Researcher: This site on oligo-1,6-glucosidase, from a bioreactor metagenome, is largely beta strand, with aromatic and aliphatic side chains bordered by charged ones. How does a nanobody cover that greasy surface while satisfying the polar groups around it?

The target sequence is: MSHYKHLIRLRKAQPVYAEGTFELILKNHPQVFAYLRKSDTKQVLVLTNLSRNPCQVDLPTRVANKKWQLLSTNTADMPAVAKRLQMQPYDAWVFEEIG

The starting nanobody is: QVQLVESGGGLVQAGDSLRLSCAASGRISSDYLLAWFRQAPGKEREFVAAIPWGVDSAYYADSVRGRFTISKDNAKNTVNLRMNSLKSEDTAIYYCAAVDLLRPFPLLNPGDYDYWGQGTQVTVSS

Modelled complex:
């Protein structure tokens, strides 16, 4: 069964992060690949549920307490960052820090 | 520029093990993600496993979790896939792929990967 969903790109500001750093998060989560892309002024949060099963994600407080806007998603539900998130099968989300 | 060459494919029986290797040429920075995809006849390429070059965390599709192990050898510039308990549904061409994580992207879309090997056939007979 195909698990690919089309990515919906909501914004185009990607090149600014080329000079930033990579930080893996949620290292203990068996289903979710998640990381931060950081520059001096902004962060991007990427989350992908690699499983056909829904799952819960508990974000680190330092991540959850920031303000985020959705850059890209493969779901119509328009997710938002919260301390606890519900991800459906194969959900893939990219958020950019605002403010 | 990165070039990728897969090896280790073959014909095996269900329940057997097989080890694939992907040799990378060129410079691979710690910000790269290396992955295995596979394509069964008549189907689209699908994600199998991935490992960031700079860390030891590995990621797997559900269909292979617990049976397949992705690993890397930074000194040899290789990424490996040990496949245990093979099933007929694992029959596919297996591709090594790479992408630079300096840009955000979802892991599962083959169209977001910049570099691909030519593939190695794995056939699992019942």
């Amino acid at each position: 069964m195909s698990h690919y969903k089309h990515l919906i790109r909501l914004r185009k500001a990607q090149p600014v992060y080329a000079e930033g750093t990579f930080e893996l998060i949620l290292k203990n989560h068996p289903q979710v690949f998640a990381y931060l892309r950081k520059s001096d002024t902004k962060q991007v949060l990427v989350l992908t549920n690699l499983s056909r099963n829904p799952c819960q994600v508990d974000l680190p407080t330092r991540v959850a307490n920031k303000k985020w806007q959705l850059l890209s998603t493969n779901t119509a539900d328009m997710p938002a960052v919260a301390k606890r998130l519900q991800m459906q099968p194969y959900d893939a989300w990219v958020f950019e820090e605002i403010g | 520029q990165v070039q990728l060459v897969e090896s280790g494919g073959g014909l095996v029986q269900a329940g057997d093990s097989l080890r694939l290797s992907c040799a990378a040429s060129g410079r691979i920075s710690s910000d790269y993600l290396l992955a295995w995809f596979r394509q069964a006849p008549g189907k689209e390429r699908e994600f199998v496993a991935a490992i960031p070059w700079g860390v030891d965390s590995a990621y797997y599709a559900d269909s292979v979790r617990g049976r397949f192990t992705i690993s890397k050898d930074n000194a040899k510039n290789t990424v490996n896939l040990r496949m245990n308990s093979l099933k007929s549904e694992d029959t596919a061409i297996y591709y090594c792929a790479a992408v630079d994580l300096l840009r955000p992207f979802p892991l599962l879309n083959p169209g977001d990967y910049d570099y691909w090997g030519q593939g190695t056939q794995v056939t699992v007979s019942s």

Modeller: Every structure and binding verdict here comes from computation, not measurement. Numbering runs sequentially along each chain, with no antibody scheme. At the start, the binder's CDR3 lays Leu101, Leu107 and Leu108 across a target surface that includes Phe22, Phe33, Tyr35, Leu50 and Tyr90. Tyr59 in CDR2 also meets Phe33 and Leu50, while framework Asp62 forms a salt bridge with the target's Arg52. Each variant is compared with the baseline, the best design up to that point.

Researcher: What does P52G, in CDR2, do?

Modeller: The modelled interface deteriorates. The binder's Pro52 only grazes the target's Phe33, yet with glycine the nanobody has no reliable predicted placement. Proline restricts the backbone and glycine frees it, so the ring may matter mainly for holding the loop in shape.

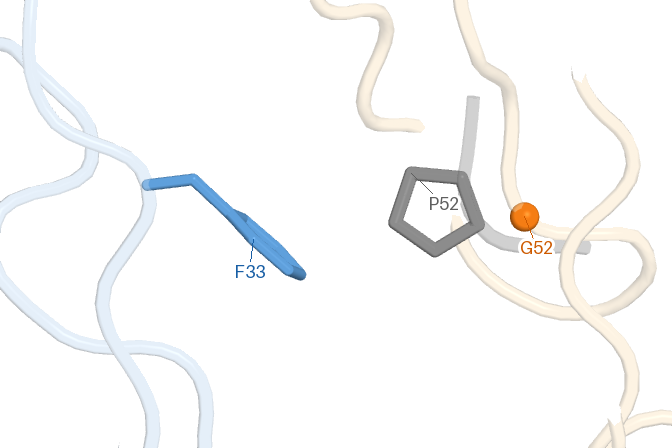
P52G beside the target's Phe33, with the old side chain gray, the new one orange and target residues blue. In every panel, a dashed line is a polar contact in that particular model; the description keeps to bonds found in a majority of the models.

Researcher: And P52V together with S57W, both in CDR2?

Modeller: That pair is expected to reduce affinity. Both original residues make only faint contact, whereas valine reaches the target's Phe22 and Phe33, and tryptophan covers Leu24, Phe33 and Leu50. But the nanobody shifts, costing its Tyr59 the contact with Phe33 and its Asp62 a hydrogen bond to the target's Ser51. The added bulk may displace useful interactions, though neither mutation can be blamed alone.

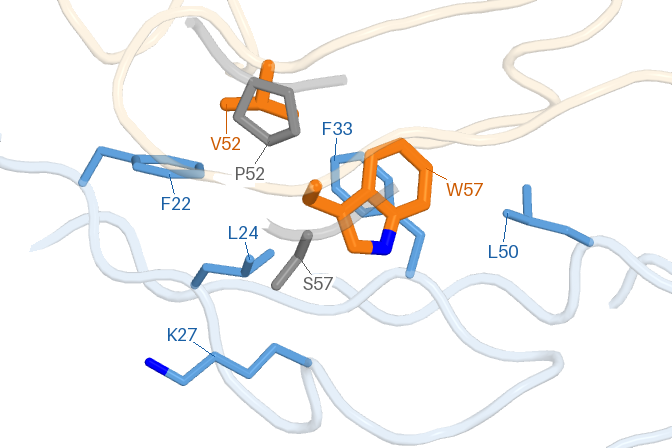
P52V and S57W with the target's Phe22, Leu24, Lys27, Phe33 and Leu50.

Researcher: What about P106S, in CDR3?

Modeller: This variant is predicted to bind more tightly and becomes the baseline. Proline rests against the target's Leu7 and Ala92, while serine only brushes Leu10, Thr48 and Ala92. The binder resettles, bringing its Leu33 and Phe105 onto the target's Phe33 and its Pro104 onto Val46, although Leu101 leaves Tyr35. Removing the ring plausibly lets neighbouring residues fit better.

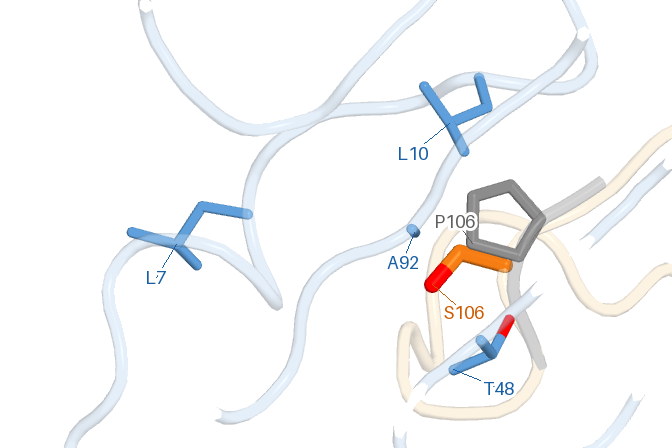
P106S near the target's Leu7, Leu10, Thr48 and Ala92.

Researcher: How do D100R and G111A, both in CDR3, fare?

Modeller: They are expected to hurt badly. The binder's Asp100 has a salt bridge and a backbone hydrogen bond with the target's Arg11, and arginine keeps neither. Contacts with the target's Val46 and Thr48 also go. Position 111 makes no lasting contact either way, so placing a positive charge near Arg11 is the likelier cause, though it is not isolated.

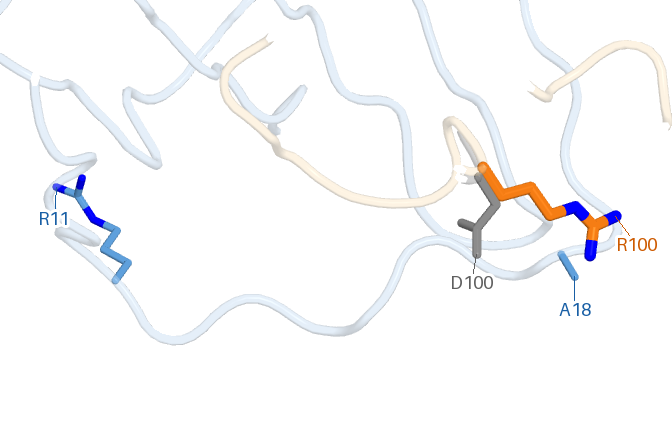
D100R with the target's Arg11 and Ala18.

Researcher: What happens with D31Y, in CDR1?

Modeller: Binding is predicted to be weaker. Aspartate forms a salt bridge with the target's Arg37, whereas tyrosine lies against Ala18 and Phe22. As the binder moves, its Leu101 regains Tyr35 and its Leu102 makes a backbone hydrogen bond to Arg37, but Pro104 loses Val46. The new ring apparently does not repay the lost charge pair and the displacement.

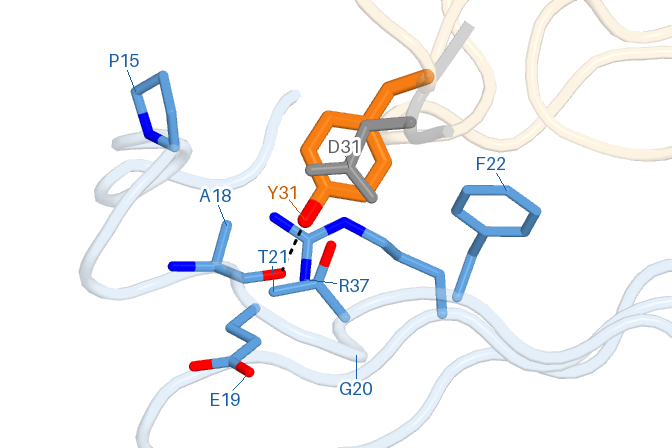
D31Y among the target's Ala18, Phe22 and Arg37.

Researcher: What does P52L do in CDR2?

Modeller: It is expected to reduce affinity. Leucine trades proline's faint touch on the target's Phe33 for contact with Phe22 and Leu24. Elsewhere, the binder's Asp31 loses its salt bridge, and Pro104 leaves the target's Val46 and Val94. Glycine, valine and leucine all appear in poorer variants, which suggests that proline's backbone geometry counts for more here than hydrophobic reach.

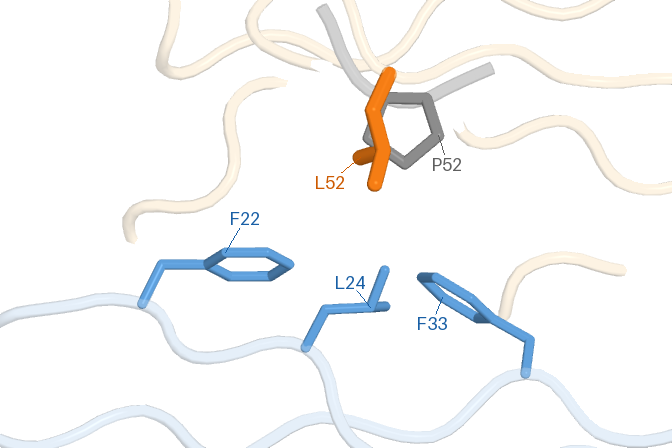
P52L beside the target's Phe22, Leu24 and Phe33.

Researcher: And F105V, in CDR3?

Modeller: The modelled interface improves, so this joins P106S in the baseline. Phenylalanine leans on the target's Arg11, Phe33 and Tyr35. Valine instead makes a backbone hydrogen bond to Tyr35, and the binder's Leu101 gains both packing and a backbone bond there. Asp31 swaps its salt bridge for contact with the target's Phe22, and contacts with Val46 and Thr48 lapse. A smaller side chain that favors extended backbone may let the loop approach the strand more closely.

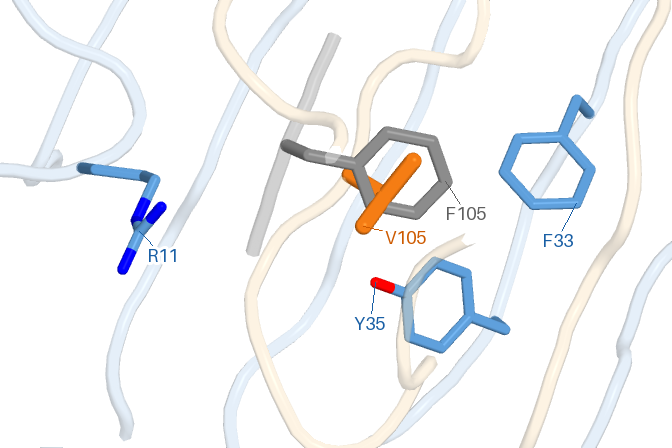
F105V with the target's Arg11, Phe33 and Tyr35.

Researcher: What about S30R in CDR1 with P104L in CDR3?

Modeller: Together they are expected to enhance affinity, and both enter the baseline. Position 30 only skims the target's Phe22, before and after. At 104, proline's contact with Val94 gives way to a backbone hydrogen bond with Arg37. The binder shifts so that Leu101 gains the target's Phe33 and a backbone bond to Arg37, while Val105 takes over Val94. Arg103 and Val105 give up their bonds to Tyr35. Unlike proline, leucine has a backbone NH and more freedom to turn, which may allow this arrangement, but the pair leaves the credit uncertain.

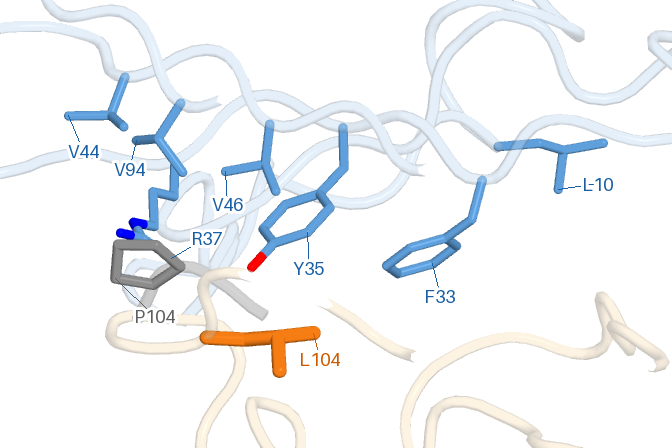
P104L near the target's Tyr35, Arg37 and Val94.

Researcher: How does S57N in CDR2 fare alongside G111R in CDR3?

Modeller: Predicted binding is essentially unchanged, so the baseline stays. Asparagine sits more fully against the target's Leu24 and Lys27 than serine does, to no evident benefit. Position 111 still has no persistent contact. Its apparent tolerance of arginine adds to the suspicion that D100R causes the earlier loss.

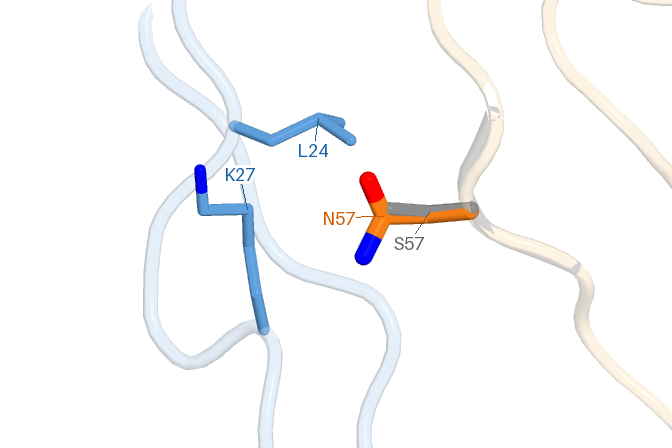
S57N by the target's Leu24 and Lys27, with the old binder overlaid on the new pose.

Researcher: And G54A, in CDR2?

Modeller: The modelled interface holds level. Glycine has no stable partner, while alanine's methyl reaches the target's Phe22, and the binder's Leu104 picks up Phe33. There seems to be room for a methyl but little reward, and it is not carried forward.

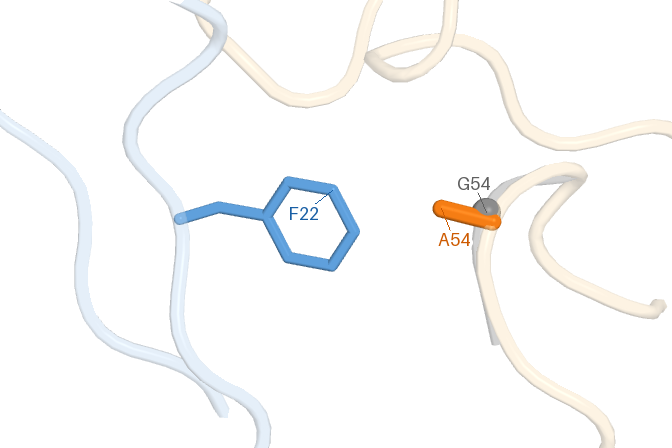
G54A next to the target's Phe22, with the old binder superposed on the new pose.

Researcher: What comes of Y59F in CDR2 with L104V in CDR3?

Modeller: The modelled interface deteriorates sharply. Phenylalanine keeps tyrosine's contacts with the target's Phe33 and Leu50 and adds Leu24. Valine meets Gln14 and Val94 but lacks leucine's backbone bond to Arg37. The binder moves, and despite new backbone bonds from Val105 and Ser106, its Leu101 loses Phe33 and its hydrogen bond to Tyr35. That points toward position 104, although the missing tyrosine hydroxyl could contribute.

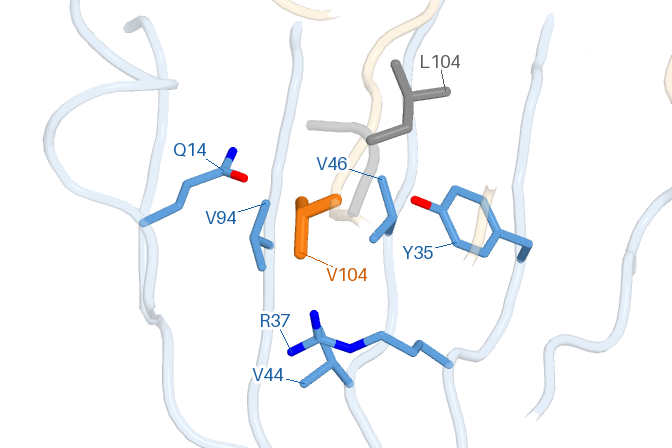
L104V with the target's Gln14, Arg37 and Val94, the old binder laid over the new pose.

Researcher: What about L33F in CDR1 with L104F in CDR3?

Modeller: This variant is predicted to bind much more weakly. The binder's new ring at 33 keeps the target's Phe33 and adds Phe22. The ring at 104 finds Pro15, Val44 and Val94, but the bond to Arg37 disappears. In the shifted pose, the binder's Leu101 comes away from the target's Phe33 and Tyr35. One or both rings may be steering CDR3 off its seat.

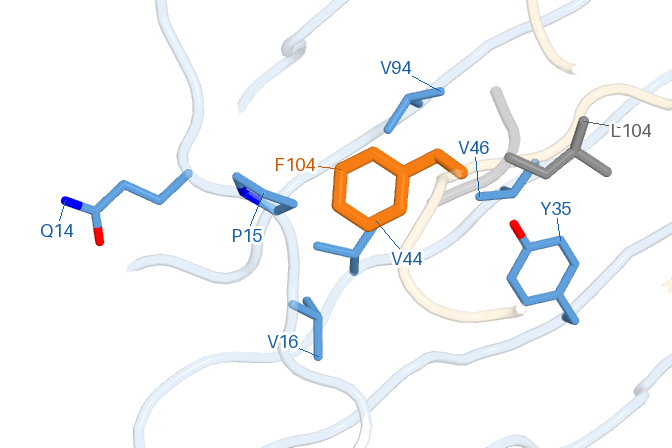
L104F near the target's Pro15, Val44 and Val94, with the old binder overlaid on the new pose.

Researcher: What does R30G do in CDR1?

Modeller: It is expected neither to help nor to hurt, and arginine stays. Either residue only just reaches the target's Phe22. Since the side chain seems dispensable, P104L probably supplies the gain seen when it is paired with S30R.

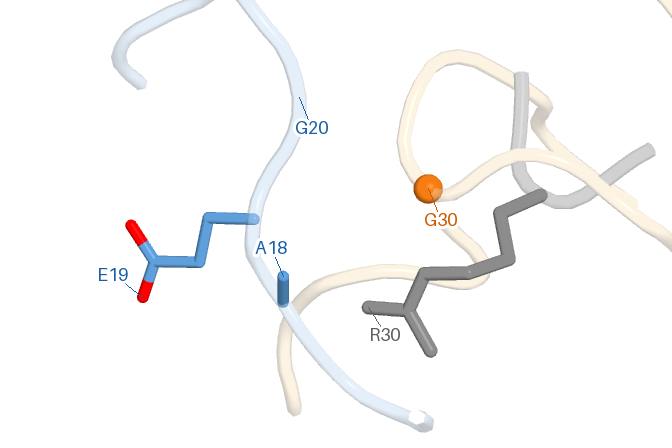
R30G near the target's Ala18, Glu19 and Gly20.

Researcher: And S106G, in CDR3?

Modeller: A large drop in affinity is expected. Serine lightly touches the target's Thr48 and Ala92, while glycine retains only the touch on Thr48, and the pose moves. Such thin contacts do not explain the loss. Perhaps proline constrains this loop too much and glycine too little, with serine between them.

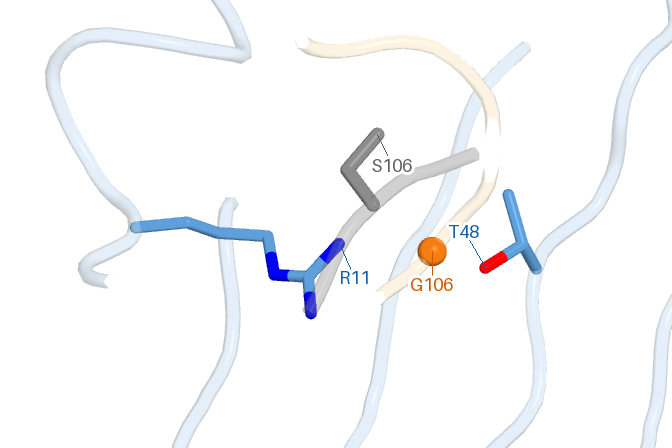
S106G with the target's Arg11 and Thr48, the old binder superposed on the new pose.

Researcher: How does L108M, in CDR3, turn out?

Modeller: It is expected to hurt severely. Methionine meets the same target residues as leucine: Thr48, Leu50 and Tyr90. The binder's Val55 loses the target's Leu24, but Asp31 gains Phe22 and Leu104 a backbone bond to Tyr35, so the contacts give no clear explanation. Branched leucine may fit this spot more snugly than a flexible, unbranched chain.

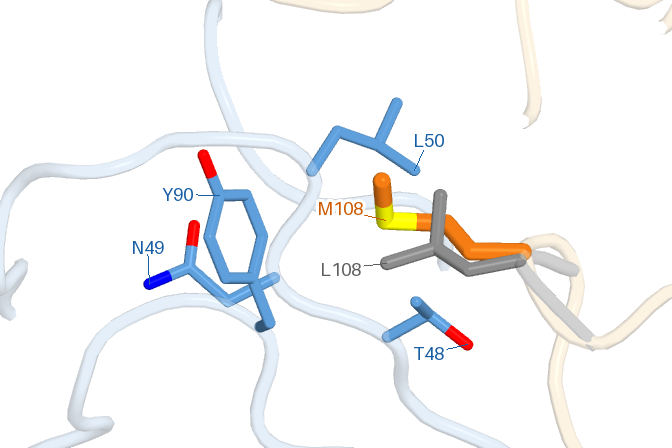
L108M against the target's Thr48, Leu50 and Tyr90, with the old binder overlaid on the new pose.

Researcher: What about D31N, in CDR1?

Modeller: Predicted affinity stays about the same, and aspartate is kept. In this baseline it only brushes the target's Thr21 and Phe22, so there is no salt bridge to lose. Asparagine forms a hydrogen bond to the backbone of the target's Gly20, and the binder's Leu102 reaches Tyr17. The new bond may merely replace one to water.

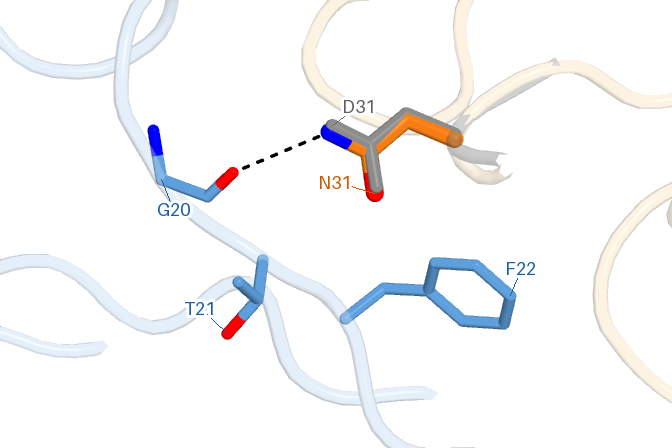
D31N beside the target's Gly20, Thr21 and Phe22.

Researcher: And L33I in CDR1 with L104Y in CDR3?

Modeller: The modelled interface deteriorates. Isoleucine preserves leucine's contact with the target's Phe33. Tyrosine spreads over Gln14, Tyr17, Val44, Leu71 and Val94, but gives up the backbone bond to Arg37. The binder shifts, its Leu101 losing Phe33 and Arg37, while Arg103 and Val105 return to bonding with Tyr35. Each replacement of Leu104 thus loses the Arg37 bond, though each comes with another mutation that may share the blame.

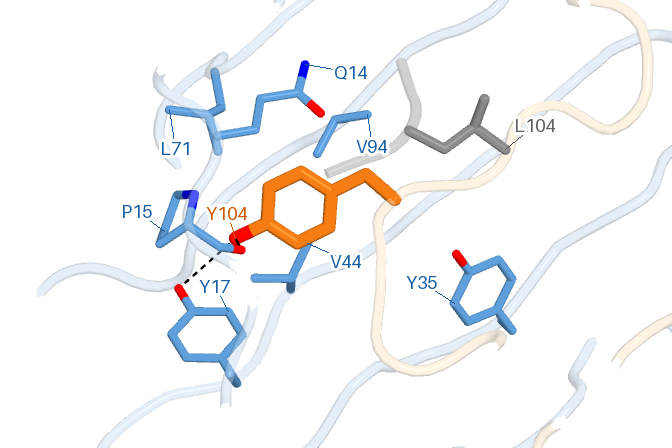
L104Y among the target's Gln14, Tyr17, Val44, Leu71 and Val94.

Researcher: What do L107M and L108R do together in CDR3?

Modeller: They are predicted to weaken binding greatly. The binder's Leu107 covers the target's Phe33, Thr48 and Leu50 and makes a backbone hydrogen bond to Thr48, while Leu108 covers Thr48, Leu50 and Tyr90. After the mutations, no dependable pose emerges, so new contacts cannot be assigned. Burying a charge on this nonpolar patch would be costly, but methionine may also contribute.

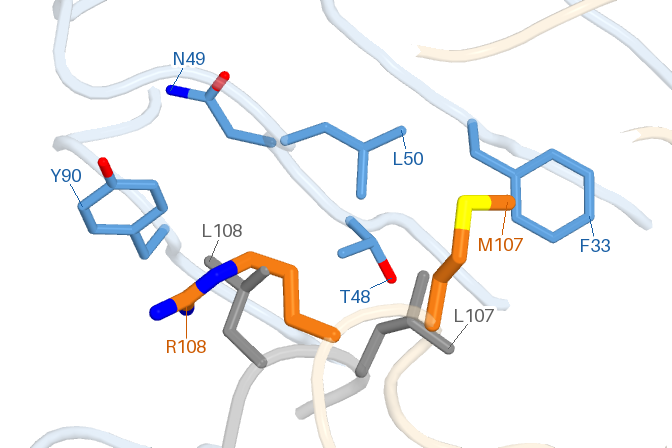
L107M and L108R with the target's Phe33, Thr48, Leu50 and Tyr90.

Researcher: Which design comes out best overall?

Modeller: The one carrying S30R, P104L, F105V and P106S. Its modelled interface is far better than the starting one and is predicted with confidence.

Its sequence is: QVQLVESGGGLVQAGDSLRLSCAASGRISRDYLLAWFRQAPGKEREFVAAIPWGVDSAYYADSVRGRFTISKDNAKNTVNLRMNSLKSEDTAIYYCAAVDLLRLVSLLNPGDYDYWGQGTQVTVSS

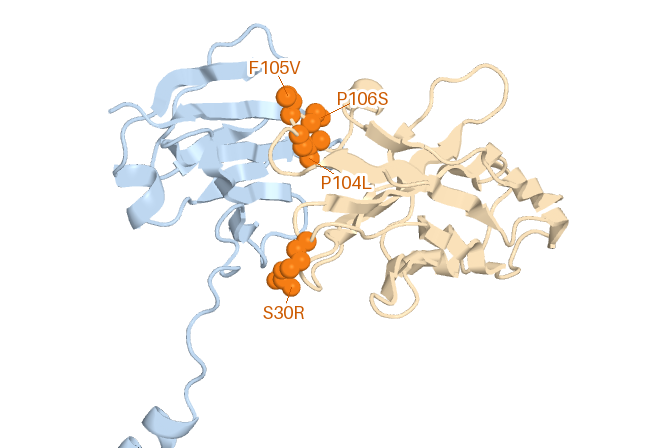
The final complex, with the target pale blue, the binder pale orange and side chains that differ from the start as orange spheres.

Researcher: So what does this target want from a binder?

Modeller: The predictions favor a CDR3 that combines aliphatic packing with backbone hydrogen bonds to the target's Tyr35, Arg37 and Thr48. The binder's Leu101 covers Phe22, Phe33 and Tyr35, while Leu107 and Leu108 cover the patch around Thr48 and Leu50. Between them, the preferred residues are leucine at 104, compact valine at 105 and serine at 106. The binder's Leu33, Val55 and Tyr59 add hydrophobic support, and its Asp62 pairs with the target's Arg52.

They also favor keeping the binder's Pro52 and, less certainly, Asp100, while positions 30, 54 and 111 look more forgiving. The mutations to avoid are glycine at 52 or 106, methionine or arginine at 108, and extra aromatic bulk at 31 or, probably, 57 and 104. Touching more of the target is not expected to help when it disturbs the way CDR3 lies along the strands.